# A helical minibinder against a single-stranded DNA-binding protein

The target is a single-stranded DNA-binding protein from Magnetospirillum. The site spans a β-sheet surface, the strands bearing a lysine and a tryptophan, a short helix and nearby loops. The binder is a 90-residue minibinder that presents two helices to it.

Target sequence: MYNLNTVMLAGRLGADAEIKTLPGGKGKVASFSLAVDRSYKDSTGKWHNETDWFRVVTFQPTLIDKVLAKQGTKGRLVFVQGALRQRNWNDKDTGEVRSSVEIEVDNTGGITAVVEDKA

Starting binder: SAEARRLRRDIANLRQRIAFMEQQLRLLGRQHERRIRALRRNAKPGDPEVEEDIRQLRAQFARIERIFPGARPGYEELIADLQRDLAAAQ

Structure prediction before any mutation:
Amino acid sequence: MYNLNTVMLAGRLGADAEIKTLPGGKGKVASFSLAVDRSYKDSTGKWHNETDWFRVVTFQPTLIDKVLAKQGTKGRLVFVQGALRQRNWNDKDTGEVRSSVEIEVDNTGGITAVVEDKA
Amino acid sequence: SAEARRLRRDIANLRQRIAFMEQQLRLLGRQHERRIRALRRNAKPGDPEVEEDIRQLRAQFARIERIFPGARPGYEELIADLQRDLAAAQ
């Protein structure tokens, strides 16, 4: 199938998901920050734990209305299947092209809460 | 109806997400086992750096093993909700 661009992440929402209505009847967009813990071994051979932060975006009504509106709260553990998307814009003050990378979840991906074991 | 067709497509996609996730777990498991074997093959018995590396890799994979089964019920609940909507739309 093609263009190979797929990402799987599990992590916790940094804040409640933001849901916005798009102008002109174009539907909704939801976004959230996702904290993903990572262990790595440094150049001296020591293991560390770090947190990586990702922005997740979706325009899919099912994911927005059935998942994020109900369970997209700060600290919720979620599993995300999506694709990397580069966003570009011009800095309003300087005119510089700025860019960032987000994870977009379309109709071929998914977002769900992860059922956690009890303590 | 257009609503029913959309719901059927969403349900089918979510089933594919479950299947894909489970396939990825199997692939990651095979990679994990290969990595562990390679570390042991090249190490002296009891090498503390190699034992720490193995411990860290096992902890990482154990987390993945718990996350995927926890995500499956979430997808299944969403599918069930969409199936109820589909029944109401037909």

All structures and binding effects here are model predictions, not experimental findings. Each variant is compared with the parent sequence, the best design up to that point.

## The sheet and its flanking loops

R17H+D81N is predicted to be strongly unfavorable. On helix 1, H17 still packs against target Q81 and G109 and hydrogen-bonds to Q81, but loses arginine's bond to the T108 backbone. On helix 2, the neutral N81 gives up a salt bridge to target K66. Either loss could be responsible.

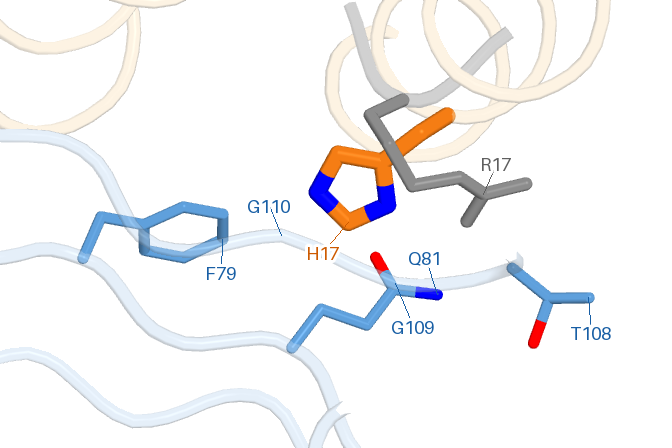
R17H near target Q81, T108 and G109, with the old side chain gray, the new one orange and target residues blue. Dashes in these pictures mark polar contacts in a single prediction; the discussion ignores those that don't recur across predictions.

Adding R66N to the binder should make binding weaker. The arginine only grazes target D117, and asparagine only grazes V114, V115 and E116. Positive charge may suit this acidic tail, though binder N13 and Y75 also lose contacts farther away.

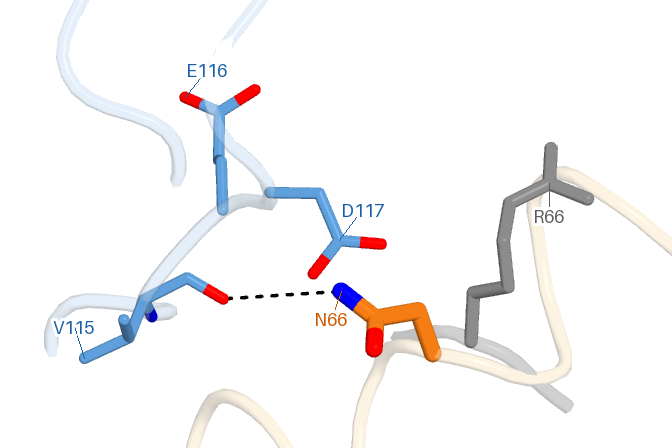
R66N beside target V115, E116 and D117.

Y75K+D85E appears highly detrimental to predicted binding. Binder Y75 packs on target F79, G110 and T112 and hydrogen-bonds to Q81, whereas lysine engages only T112. E85 keeps aspartate's charge but not its salt bridge to target K66, and binder N13 loses its hold on the target's N107–G109 loop.

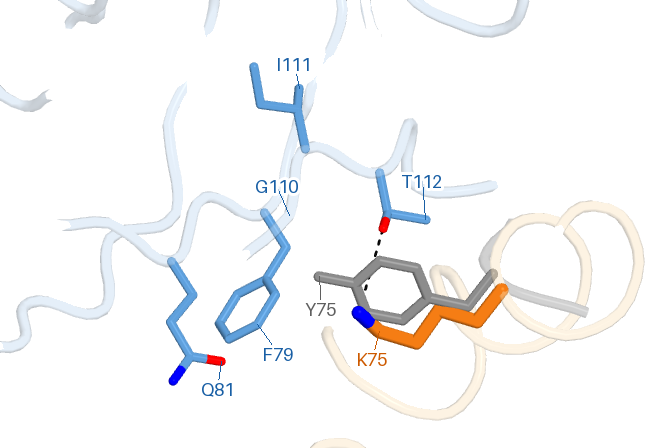
Y75K among target F79, Q81, G110 and T112.

For F20H+Y75N, the prediction is strongly unfavorable. Binder F20 rests on target M8, which the more polar histidine leaves. N75, like lysine, engages only T112. Both replacements suggest that this surface prefers a broad aromatic ring at 75, although neither is tested alone.

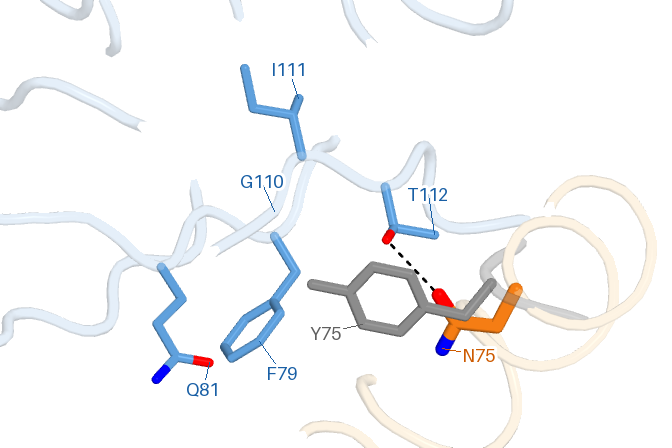
Y75N among target F79, Q81, G110 and T112.

Adding M21E+I67D should weaken binding greatly. Binder E21 still lies against target F79, while D67 trades isoleucine's packing on A10 and F79 for L77. Carboxylates are costly to strip of water, so placing them on this nonpolar patch is a plausible cause. The starting sequence remains the parent.

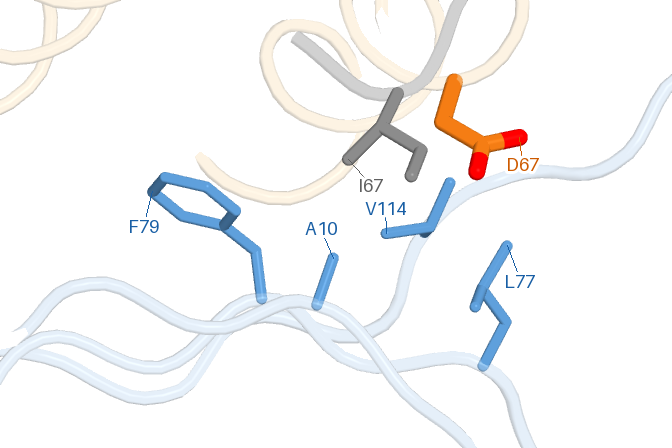
I67D near target A10, L77 and F79.

## The target helix and the adjoining loop

L14F+R26A appears beneficial in the model, and both mutations are carried forward. Binder L14 makes no lasting contact, but the larger phenylalanine reaches T62 and L63 on the target helix. Position 26 touches the target in neither form. Binder D10 gains a hydrogen bond to target Q60, and binder R63 one to S39, while Y75 leaves F79. The added packing is a possible explanation, but the mutations are not separated.

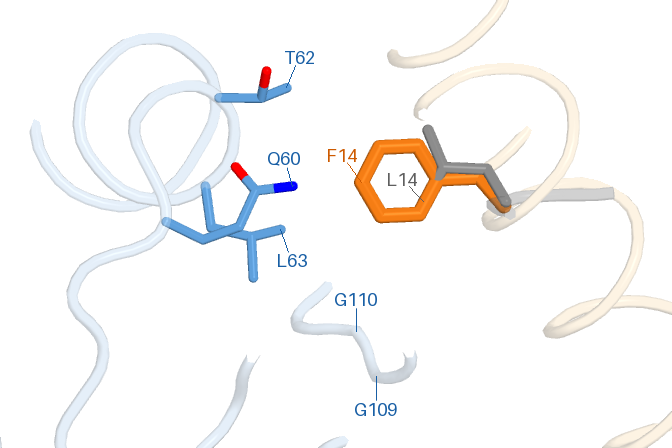
L14F beside target Q60, T62 and L63.

D10H+R17Q is computed to be strongly unfavorable. Binder D10 hydrogen-bonds to target Q60 and T62, whereas histidine merely packs on T62. Q17 keeps its packing on target Q81 and G109 but lacks the bond to the T108 backbone. Polar contacts thus thin out at both positions.

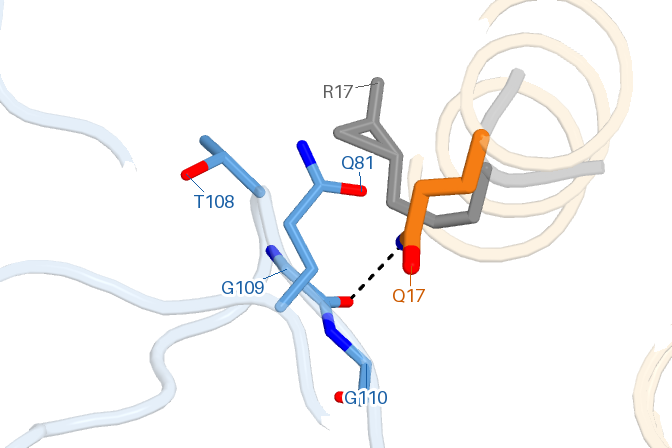
R17Q facing target Q81, T108 and G109.

## The strands bearing K41 and W47

Adding R17N+D53F should make binding weaker. The short N17 packs on target Q81 and bonds to the G109 backbone instead of T108. Binder D53 forms a salt bridge with target K41 and a hydrogen bond with W47, and phenylalanine engages neither. The bridge from binder E49 to K41 also disappears.

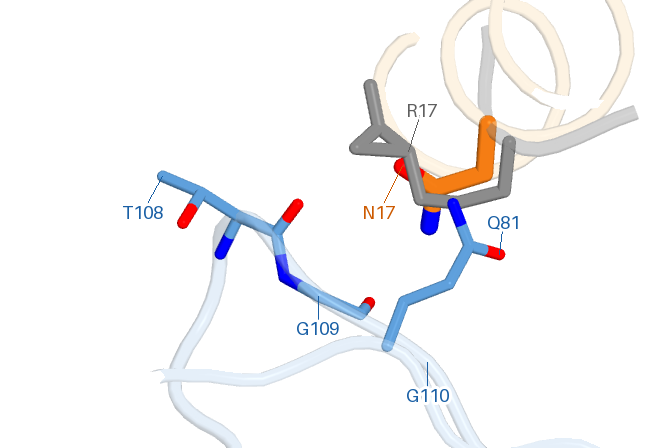
R17N facing target Q81, T108 and G109.

E49R+R63Q appears inconsequential for predicted binding and is not kept. Reversing the charge at binder position 49 removes its bridge to target K41, and Q63 drops the hydrogen bond to S39. Both contacts also vanish in the preceding variant, so their apparent dispensability points toward position 17 or 53 there.

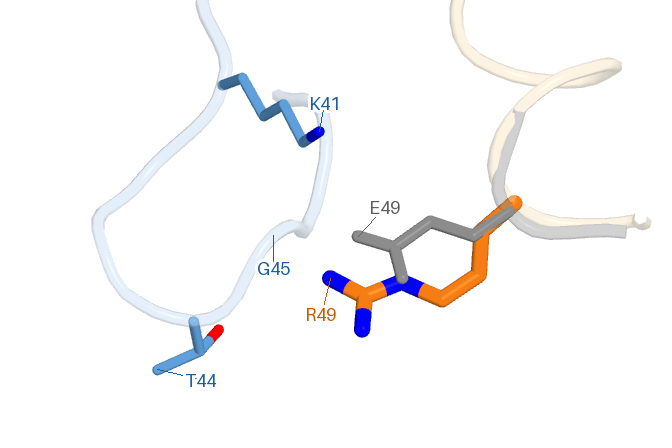
E49R near target K41, T44 and G45.

## The loop backbone and nearby packing

N13S is predicted to be unfavorable. The binder's asparagine hydrogen-bonds to the backbone of target N107 and G109 and packs on T108. Serine keeps only the N107 bond, and binder D10 loses its bond to target Q60. An amide can donate and accept at separate atoms, probably spanning this loop better than a short hydroxyl.

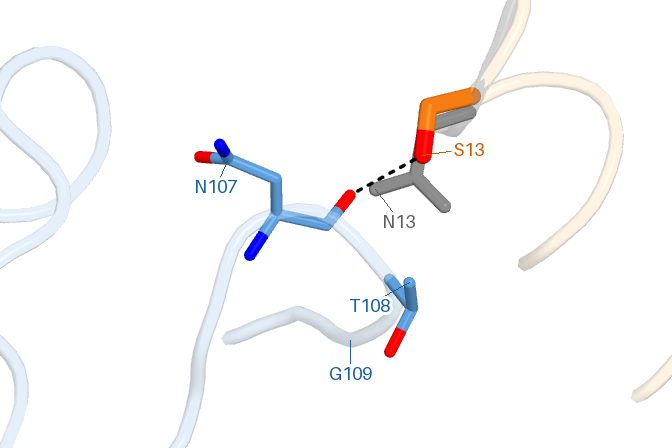
N13S against target N107, T108 and G109.

Adding A71S should make binding no different, and the parent stands. Serine packs on target F79 as alanine does, and binder I67 gains contact with V114. Small size may be enough here.

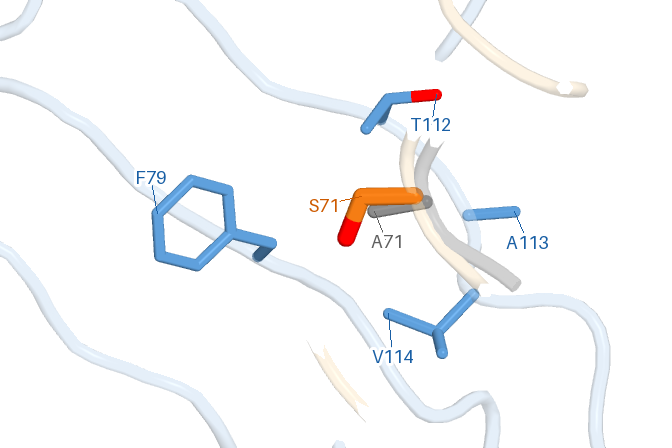
A71S beside target F79, T112 and V114.

F14Y+L78A appears severely detrimental in the model. Binder Y14 loses the packing on target T62 and L63, perhaps because its hydroxyl fits poorly, and A78 lacks leucine's reach to K66 and V67. Both positions release the target helix, and binder D10 and N13 lose hydrogen bonds as well.

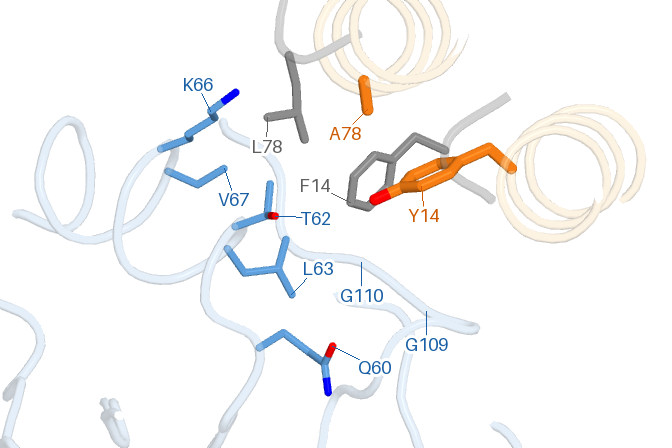
F14Y+L78A along target T62, L63, K66 and V67.

## The rim of the site

E52D has no predicted effect and is not adopted. Either acid at this binder position only brushes target W47, so shortening the side chain changes little. Binder R63 again loses its bond to target S39 without evident cost.

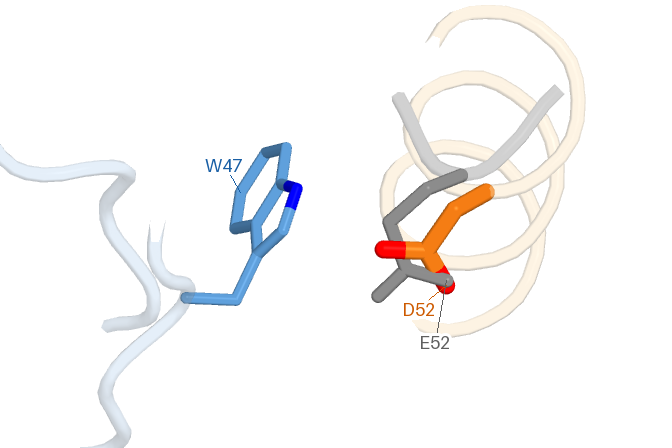
E52D near target W47.

Adding P73E should make binding tighter, and this variant becomes the parent. In the preceding parent, the binder's proline makes only glancing contact with target V115, while glutamate packs against it. No salt bridge appears. The benefit may come from that packing, or from replacing proline, which cannot donate a backbone hydrogen bond, within helix 2.

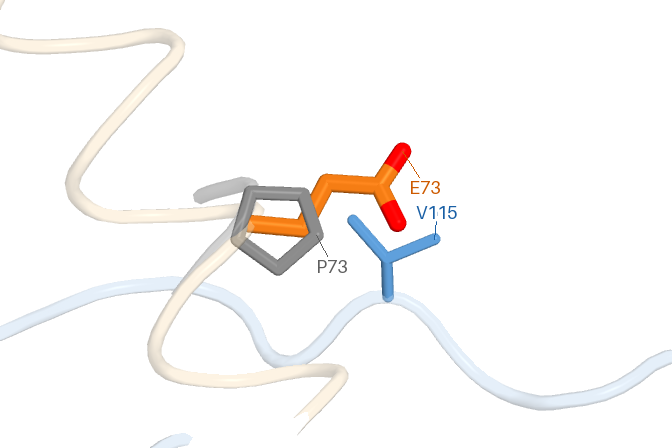
P73E beside target V115.

## Across the helix and sheet

F14L+H32Y appears inconsequential for computed binding and is not retained. Binder position 32 stays clear of the target. Restoring L14 removes the packing on target T62 and L63, while binder I67 gains V114 and Y75 regains F79. These contacts may compensate, but the result leaves doubt over how much F14 itself contributes.

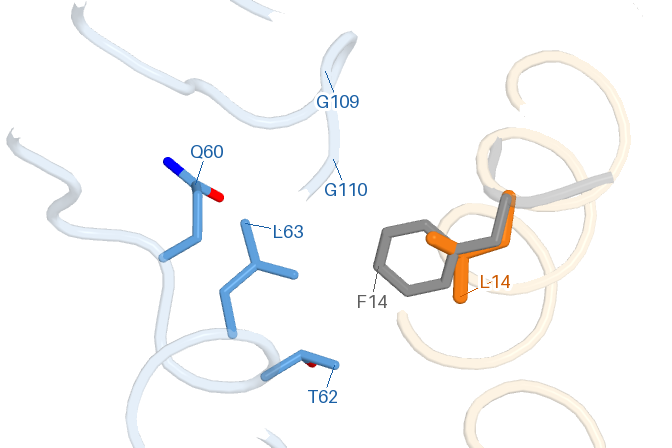
F14L beside target Q60, T62 and L63.

R17Q+Q60M is predicted to have no effect, so the parent is unchanged. This time binder Q17 matches arginine's contacts, packing on target Q81 and G109 and hydrogen-bonding to Q81 and the T108 backbone. Binder M60 keeps the packing on target S39 and extends it to W47, without net gain.

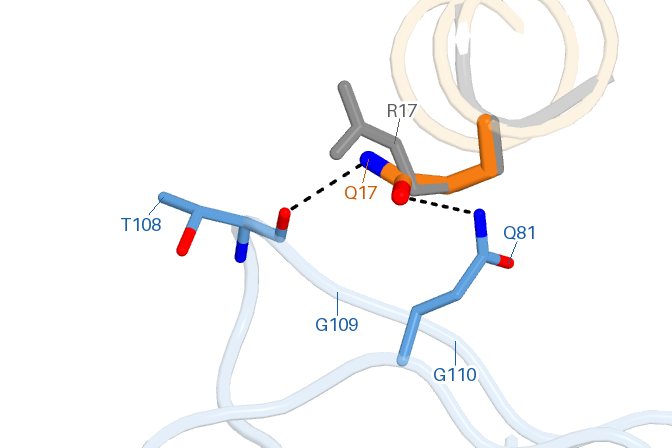
R17Q, from the variant with Q60M, near target Q81, T108 and G109.

Adding R17Q alone should also leave binding no different, and arginine stays. Glutamine again reaches target Q81 and the T108 backbone, suggesting that length and hydrogen bonding matter more than charge. This makes D10H the likelier liability in D10H+R17Q, although that variant has a different parent.

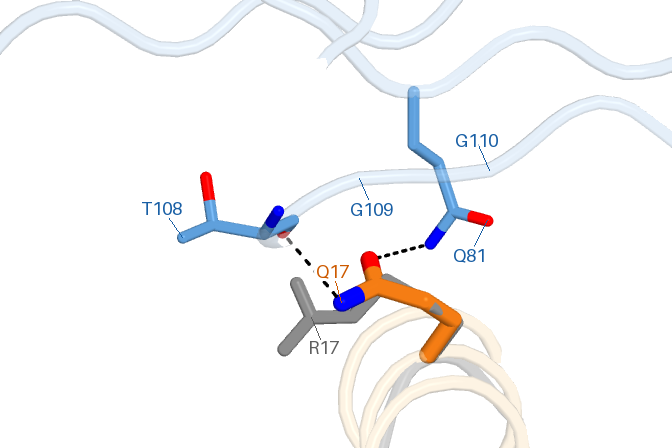
R17Q alone near target Q81, T108 and G109.

Q24E appears inconsequential for predicted binding and is not carried forward. Glutamate and glutamine are nearly the same shape, and both pack on target M8. The charge can presumably remain in water at this binder position.

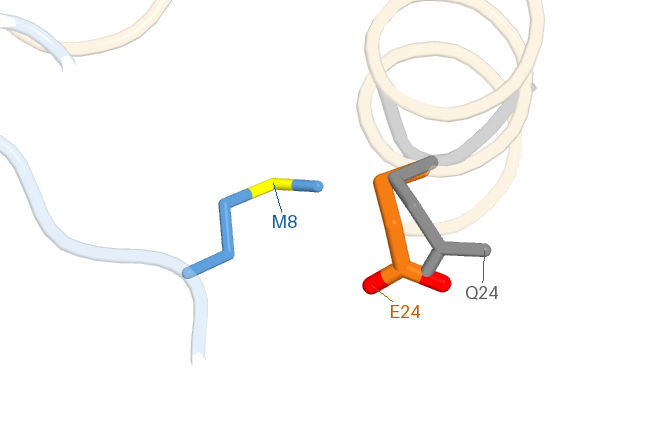
Q24E beside target M8.

## What this target wants from a binder

The best design carries L14F+R26A+P73E. It is predicted to bind far better than the start, with a confidently modelled interface.

Final binder: SAEARRLRRDIANFRQRIAFMEQQLALLGRQHERRIRALRRNAKPGDPEVEEDIRQLRAQFARIERIFPGAREGYEELIADLQRDLAAAQ

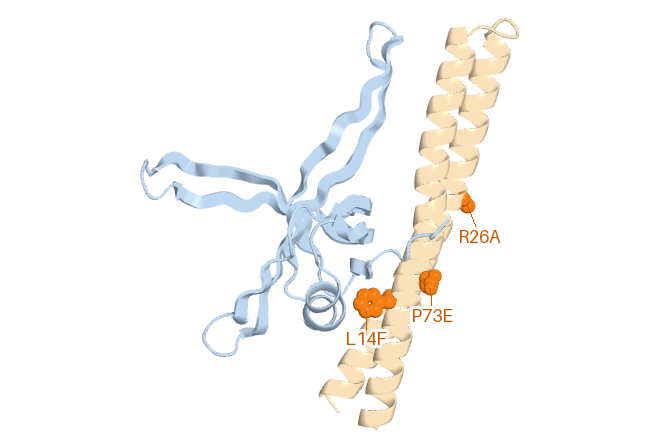
The final complex, with the target pale blue, the binder pale orange and side chains that differ from the start as orange spheres.

The predictions favor polar side chains that reach the target's N107–G109 backbone: asparagine at binder position 13, and arginine or glutamine at 17. Single mutations also support arginine over asparagine at 66 and glutamate over proline at 73.

Paired mutations suggest the rest, with less certainty. The sheet around target M8, A10, F79 and T112 suits nonpolar or aromatic binder residues, namely F20, M21, I67 and Y75, with a small residue at 71. The target helix suits binder L78, with phenylalanine or leucine at 14. Aspartates fit where they have defined partners: binder D10 with target Q60 and T62, D53 with K41 and W47, and D81 and D85 with K66.

Binder positions 24, 49, 52, 60 and 63 tolerate the mutations tried. The predictions argue against shortening the side chain at 13, placing acids on the nonpolar sheet, replacing the ring at 75 with a polar chain, or stripping away the packing on the target helix.